# Side-chain variants of a minibinder against an actinomycete transcriptional regulator

An isoleucine in a loop, followed directly by two prolines, marked the binding site on the target, a predicted transcriptional regulator from Actinomycetes. The neighbouring strands and helices presented aromatic and charged side chains to an 86-residue helical minibinder. All structures were computer models, and effects on binding were predicted from them, not measured.

Target sequence: MTSTSVNQPADILNSSCPSRTVLRHLTDRWTPMIVTVLATGEQVRFKTLKEKVQGISPKVLTETLRSMQRDGLLRREVTASIPPRVDYQLTDLGMSIVEPLSTLRCWAETHVDEVIAHREAYDRGVN

Starting binder sequence: SELEELKSQLDEDDLDMIDELEQIGLDSYENFEVEANNYLKMFNDALAKGDLSKKEEAKVKAYIRVVKLLMEKYKKIDKARKAAAQ

In silico complex, binder last:
């Protein structure tokens, strides 16, 4: 099949569909947190992203931001100053994922205690 | 080393810029070189304008030296990676 994903319904159940990679990238460990910080649509300093996304290393933050930039979800802008200022901002495409990811985040936050309880029961061998 | 000594003299905002640039260099020398050259152009343009305070001028010169040292560092790493891949 030639590049039919543009004109045909995407299907995450199809092992060849590129939508699987898009979904995986959107739900990878750090992307939802980075989107949450950028969700206002304002420009955000690299320093601010590093501070707000607790536990992320500078290496992983940079890699994730570059991956999101490669997918067209955000733009990086360098402003001449002393020191130079690096800002990140969601594109229109990036803004379109804010609400879907917020819905997933809300579900996770609402149900975390129940999910963890089931996980712990499983690990103990209790049905 | 000269790089570590220069970095020890910089504040947290300066170090964030340098840290981001280093992470790019660890990932891709090609992308690093583009960004490093963009920074060098910005810094050299700032010096050429001639309207910096003495403190700001010293800081910009330190940035230029740091970026040039990083270029030497990541060029060596890239060369070693390419040699190992052959």
């Amino acid at each position: 099949m030639t590049s039919t994903s543009v004109n045909q319904p995407a299907d995450i159940l199809n092992s060849s569909c590129p939508s699987r990679t898009v979904l995986r990238h959107l739900t990878d460990r750090w992307t939802p947190m980075i989107v949450t910080v950028l969700a206002t649509g304002e420009q955000v300093r690299f320093k601010t992203l590093k501070e707000k996304v607790q536990g992320i290393s500078p290496k992983v933050l940079t890699e994730t931001l570059r991956s999101m930039q490669r997918d067209g979800l955000l733009r990086r802008e360098v402003t001449a100053s002393i020191p130079p200022r690096v800002d990140y901002q969601l594109t229109d495409l990036g803004m379109s994922i804010v609400e879907p990811l917020s819905t997933l985040r809300c579900w996770a936050e609402t149900h975390v205690d129940e999910v963890i309880a089931h996980r712990e029961a499983y690990d103990r061998g209790v049905n | 080393s000269e790089l570590e000594e220069l970095k020890s003299q910089l504040d947290e905002d300066d170090l964030d810029m340098i840290d981001e640039l280093e992470q790019i260099g660890l990932d891709s020398y090609e992308n690093f070189e583009v960004e490093a050259n963009n920074y060098l152009k910005m810094f050299n343009d700032a010096l050429a304008k001639g309207d910096l305070s003495k403190k700001e001028e010293a800081k910009v010169k330190a940035y230029i030296r740091v970026v040039k040292l990083l270029m030497e560092k990541y060029k060596k790493i890239d060369k070693a990676r390419k040699a190992a891949a052959q």

Each mutant was made from the reference, the best design up to that point, and compared with it.

## Charged contacts and the target's strands

The first mutant changed binder glutamate 12 to aspartate and glutamate 56 to leucine, with a neutral predicted effect. In helix 2, Asp12 no longer sat near the like-charged target Glu51, while in helix 4, Leu56 lay against target Ile82 as the glutamate had. Binder Asn31 lost contact with target Arg66. The starting design remained the reference.

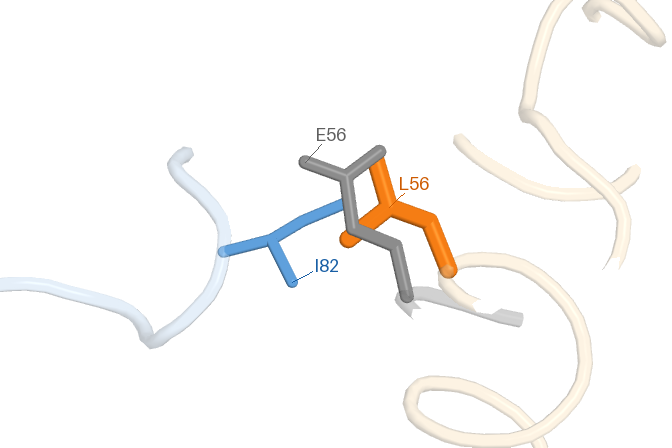
Glutamate 56 to leucine beside target Ile82, with the old side chain gray, the new one orange and the target blue. Dashes in these pictures mark polar contacts in a single prediction; the discussion ignores those that don't recur across predictions.

Changing aspartate 13 to tyrosine in helix 2 was expected to reduce affinity. The aspartate had formed a salt bridge with target Lys47, which a neutral ring cannot replace. That loss was a plausible cause, although the mutant could not be placed reliably.

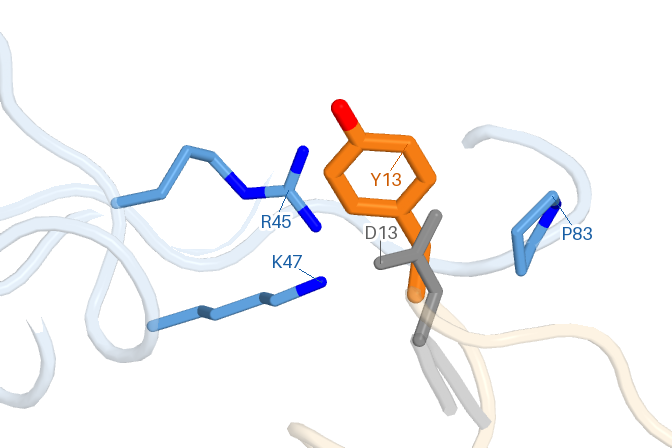
Aspartate 13 to tyrosine, with target Arg45, Lys47 and Pro83.

Mutation of tyrosine 39 to valine in helix 3 left predicted affinity about the same. The ring had covered target Val78 and Pro84, whereas valine only grazed Val78. Contacts shifted elsewhere too, and gains such as binder Met17 against target Val86 may have offset the losses.

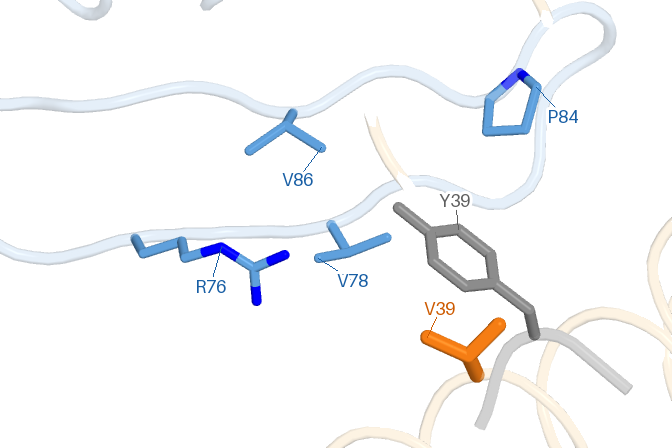
Tyrosine 39 to valine, with target Arg76, Val78, Pro84 and Val86.

For glutamate 35 to tyrosine, also in helix 3, the predicted effect was negative. The mutation removed the carboxylate that had paired with Arg76 on a target strand, suggesting that this charge mattered. The tyrosine's own position was uncertain.

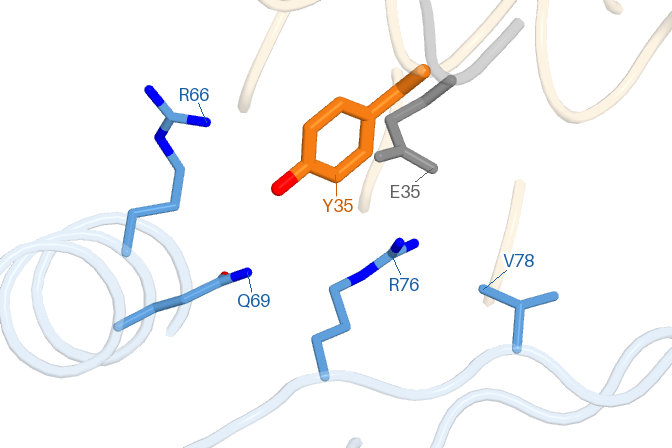
Glutamate 35 to tyrosine, with target Arg66, Gln69, Arg76 and Val78.

## The target's Ile82 loop

Changing alanine 46 to phenylalanine in helix 3 was expected to enhance affinity greatly. Alanine had made no lasting contact, but the ring reached target Ala80, Ser81 and Ile82, probably burying loop surface that a methyl group left exposed. Elsewhere, binder Glu35 added packing against target Arg76, and binder Met42 left target Val78. This mutant became the reference.

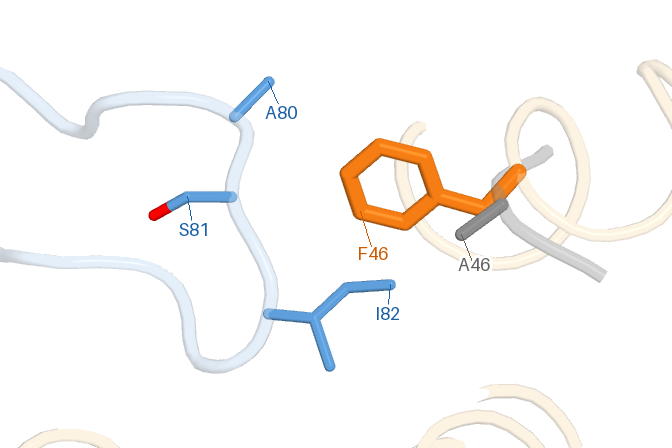
Alanine 46 to phenylalanine, with target Ala80, Ser81 and Ile82.

Mutating binder phenylalanine 46 to aspartate had a negative predicted effect. Aspartate only brushed target Ala80 and Ser81 and missed Ile82. A short, charged group seemed poorly suited to this largely nonpolar loop, even though binder Met42 picked up target Val78 and Thr79.

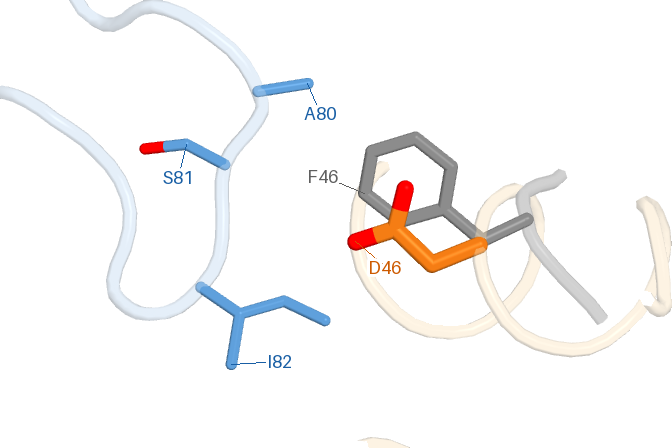
Phenylalanine 46 to aspartate, with target Ala80, Ser81 and Ile82.

Little change in affinity was expected from glutamate 56 to aspartate in helix 4. Both acids touched target Ile82, as leucine had earlier, so this contact appeared undemanding. New contacts from helix 2 to target Pro83 and the Lys59 backbone brought no evident benefit, and the reference stood.

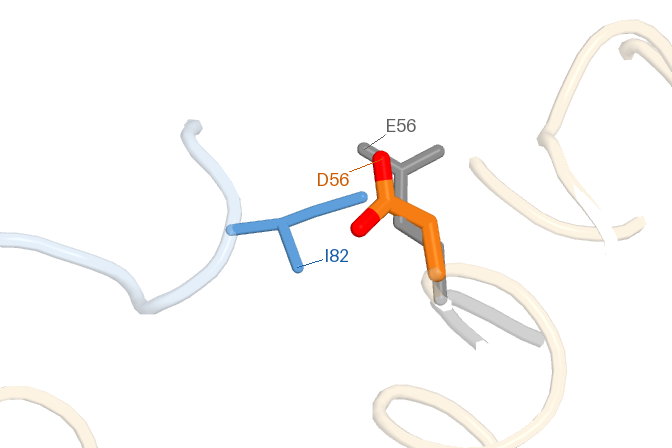
Glutamate 56 to aspartate, with target Ile82.

## Helix 2 and the loop-facing aromatics

The predicted effect of isoleucine 24 to leucine in helix 2 was neutral. Isoleucine had only skimmed target Thr62, Arg66 and Arg76 in the reference, while leucine settled against Arg66. Binder Asn31 lost that same arginine, among other shifts, so packing seemed to be redistributed without net gain.

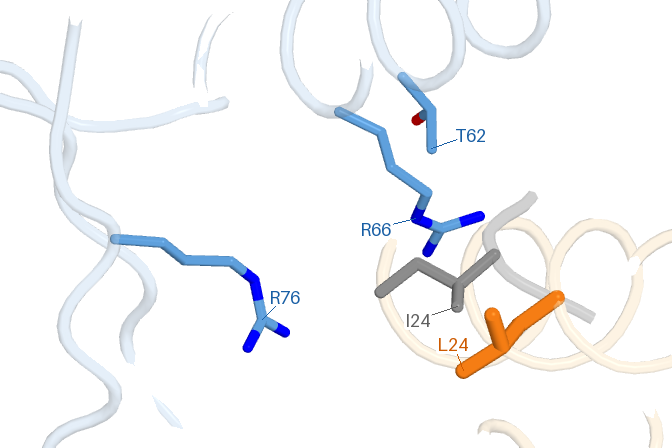
Isoleucine 24 to leucine, with target Thr62, Arg66 and Arg76.

Together, binder phenylalanine 46 to leucine and tyrosine 63 to phenylalanine were expected to reduce affinity. Leu46 kept only a glancing contact with target Ile82, and position 63 in helix 4 moved from target Ile82 and Pro83 to Pro83 and Pro84. Thinner coverage of the loop may have outweighed a new salt bridge from binder Asp27 to target Arg66, but neither mutation was tested alone.

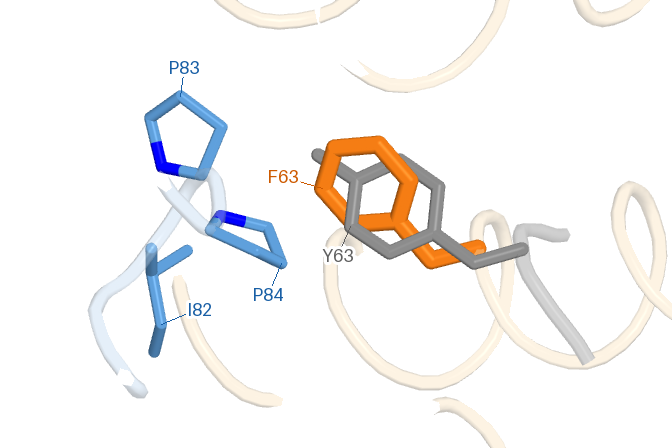
Tyrosine 63 to phenylalanine, with target Ile82, Pro83 and Pro84.

Combining glutamate 20 to leucine with tyrosine 63 to isoleucine gave a strongly negative predicted effect. From helix 2, Glu20 had rested on target Phe46, formed a salt bridge with Arg76 and hydrogen-bonded to Tyr88. Leucine can make neither polar interaction, and Ile63 lacked the ring that had met the target loop. No dependable binding geometry emerged, and the two contributions could not be separated.

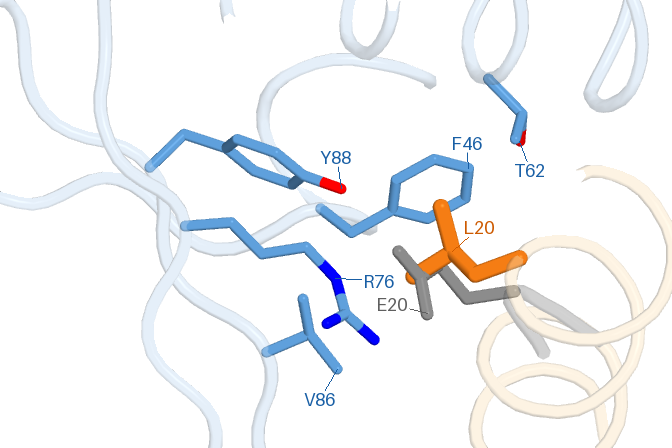
Glutamate 20 to leucine, with target Phe46, Thr62, Arg76, Val86 and Tyr88.

A large reduction in affinity was expected for phenylalanine 43 to histidine in helix 3. The phenyl ring had lain against target Pro84, a common pairing of aromatic and proline rings. The smaller, more polar imidazole probably suited that surface less well, though the modelled complex was too uncertain to show how.

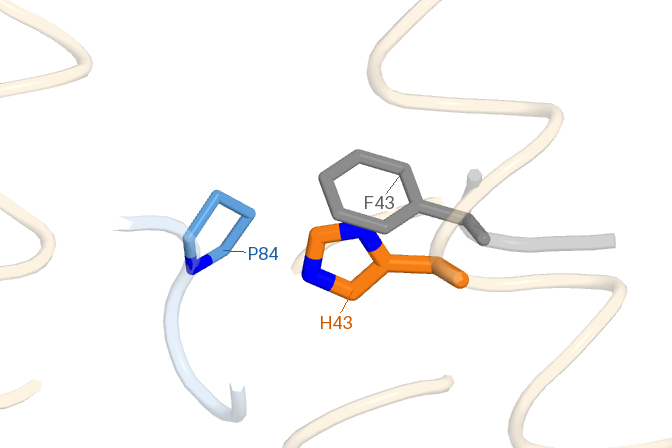
Phenylalanine 43 to histidine, with target Pro84.

## Along helix 2 and into helix 3

Changing aspartate 27 to valine, at the end of helix 2, was expected to enhance affinity. The aspartate had sat close to another negative charge, target Glu63. Valine packed against target Thr62 and Glu63, presumably exchanging repulsion for useful contact. Salt bridges also appeared from binder Glu12 to target Lys47 and from binder Asp19 to target Lys50. The mutation was carried forward in the new reference.

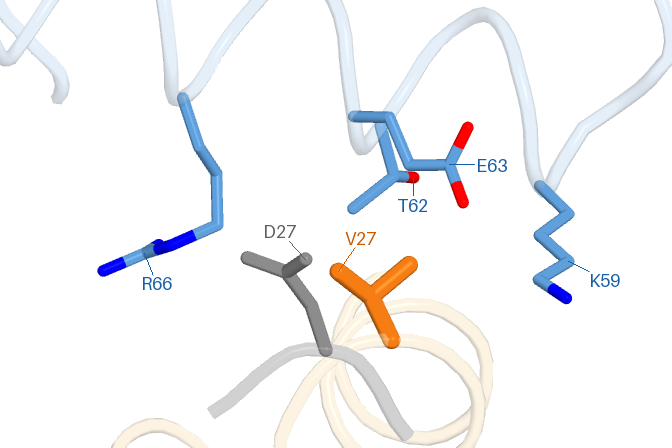
Aspartate 27 to valine, with target Lys59, Thr62, Glu63 and Arg66.

With aspartate 16 to tryptophan in helix 2, the predicted effect was negative. Asp16 had formed a salt bridge with target Arg45, packed against Lys47 and hydrogen-bonded to that lysine's backbone. Tryptophan instead lay on target Phe46 and Pro58, and binder Asp19 lost its bridge to target Lys50. The added bulk apparently could not repay the polar losses.

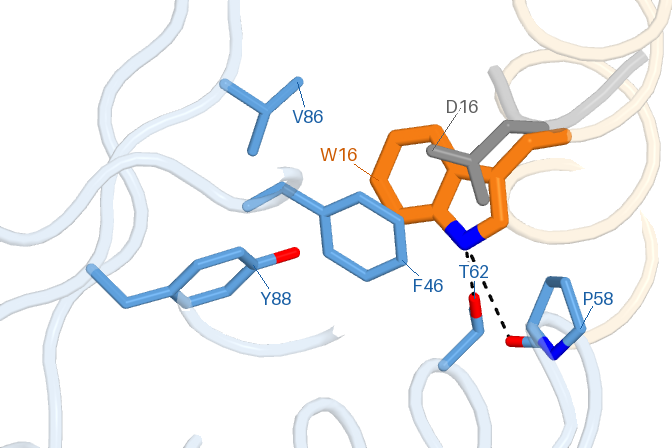
Aspartate 16 to tryptophan, with the old binder laid onto the new pose beside target Phe46, Pro58, Thr62, Val86 and Tyr88.

Predicted affinity was essentially unchanged by serine 28 to aspartate, in the loop after helix 2. Serine had lacked a steady partner, and aspartate formed a salt bridge with target Arg66. Ion pairs can gain little over contact with water, which may explain the result. The mutation was not retained.

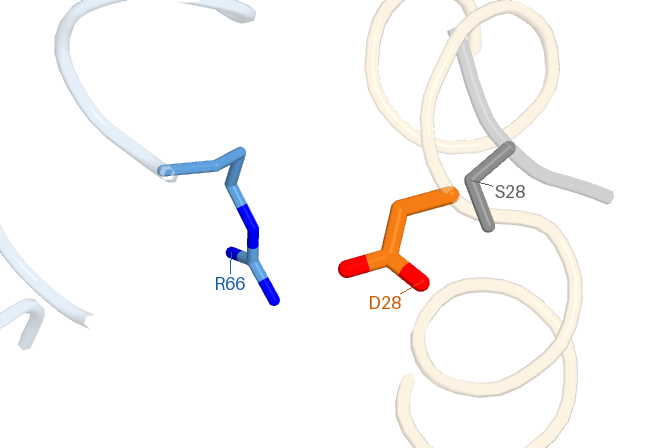
Serine 28 to aspartate, with target Arg66.

A mutant pairing methionine 17 to tryptophan with asparagine 31 to glycine had a positive predicted effect and became the reference. In helix 2, Trp17 rested on target Pro84 as methionine had, while Gly31 in helix 3 kept little of the asparagine's contact with target Arg66. Binder Asp14 lost target Pro83. An indole may cover proline better, but the contacts did not explain the gain, and neither mutation could be credited alone.

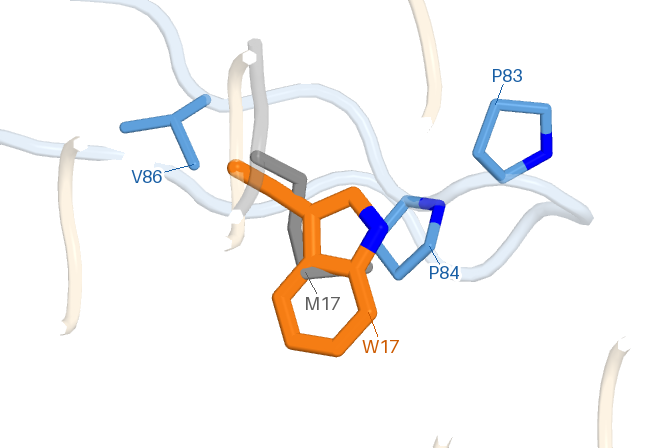
Methionine 17 to tryptophan, with target Pro83, Pro84 and Val86.

Mutation of glutamate 20 to glutamine in helix 2 was expected to reduce affinity sharply. Glutamine still touched target Phe46 and hydrogen-bonded to Tyr88, but it lost Val86, and the salt bridge with Arg76 became a hydrogen bond. Binder Asp16 also lost its hold on target Arg45 and Lys47. Because the two side chains are so alike in shape, the result pointed to a need for negative charge, consistent with the earlier mutant containing Leu20.

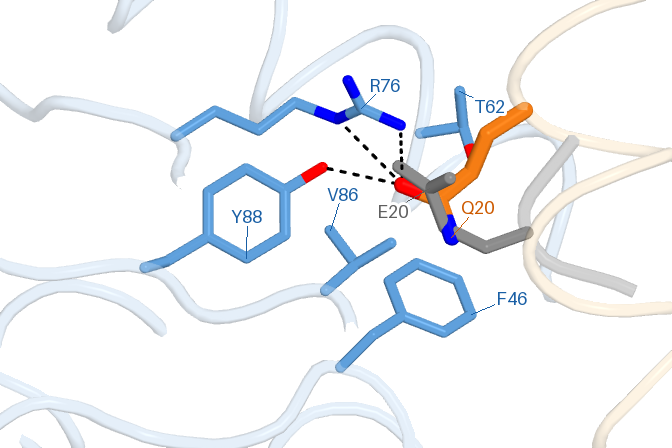
Glutamate 20 to glutamine, with target Phe46, Thr62, Arg76, Val86 and Tyr88.

## The whole interface

The best design carried methionine 17 to tryptophan, aspartate 27 to valine, asparagine 31 to glycine and alanine 46 to phenylalanine. Its interface was modelled with confidence, and its predicted binding was far better than that of the starting design.

Final binder sequence: SELEELKSQLDEDDLDWIDELEQIGLVSYEGFEVEANNYLKMFNDFLAKGDLSKKEEAKVKAYIRVVKLLMEKYKKIDKARKAAAQ

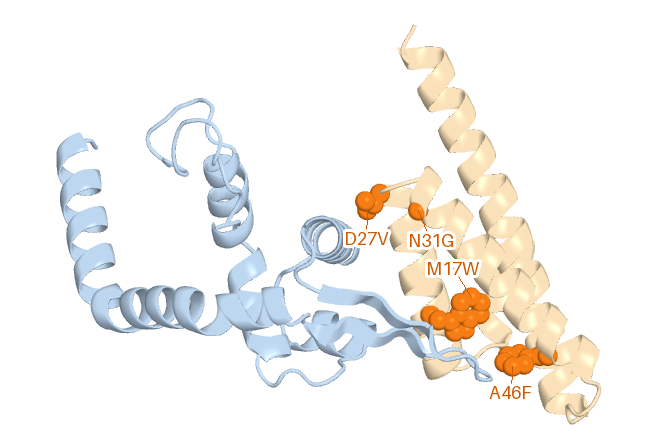
The final complex, with the target pale blue, the binder pale orange and the side chains that differ from the start as orange spheres.

The predictions favored aromatic coverage of the target loop from Ala80 to Pro84, most clearly by phenylalanines at binder positions 43 and 46. Binder Trp17 and Tyr63 also lined this loop, though their separate contributions were unresolved. Against the target's basic residues, the models preferred binder acids: Glu20 and Glu35 for Arg76, Asp13 for Lys47, and Asp16 for Arg45. Opposite target Glu63, they preferred a small nonpolar side chain, valine, at position 27.

Binder positions 12, 24, 28, 39 and 56 tolerated the substitutions tried without predicted benefit. The changes to avoid, according to the predictions, were smaller or more polar side chains at 43 and 46, aromatics in place of the acids at 13, 16 and 35, a negative charge at 27, and loss of the charge at 20.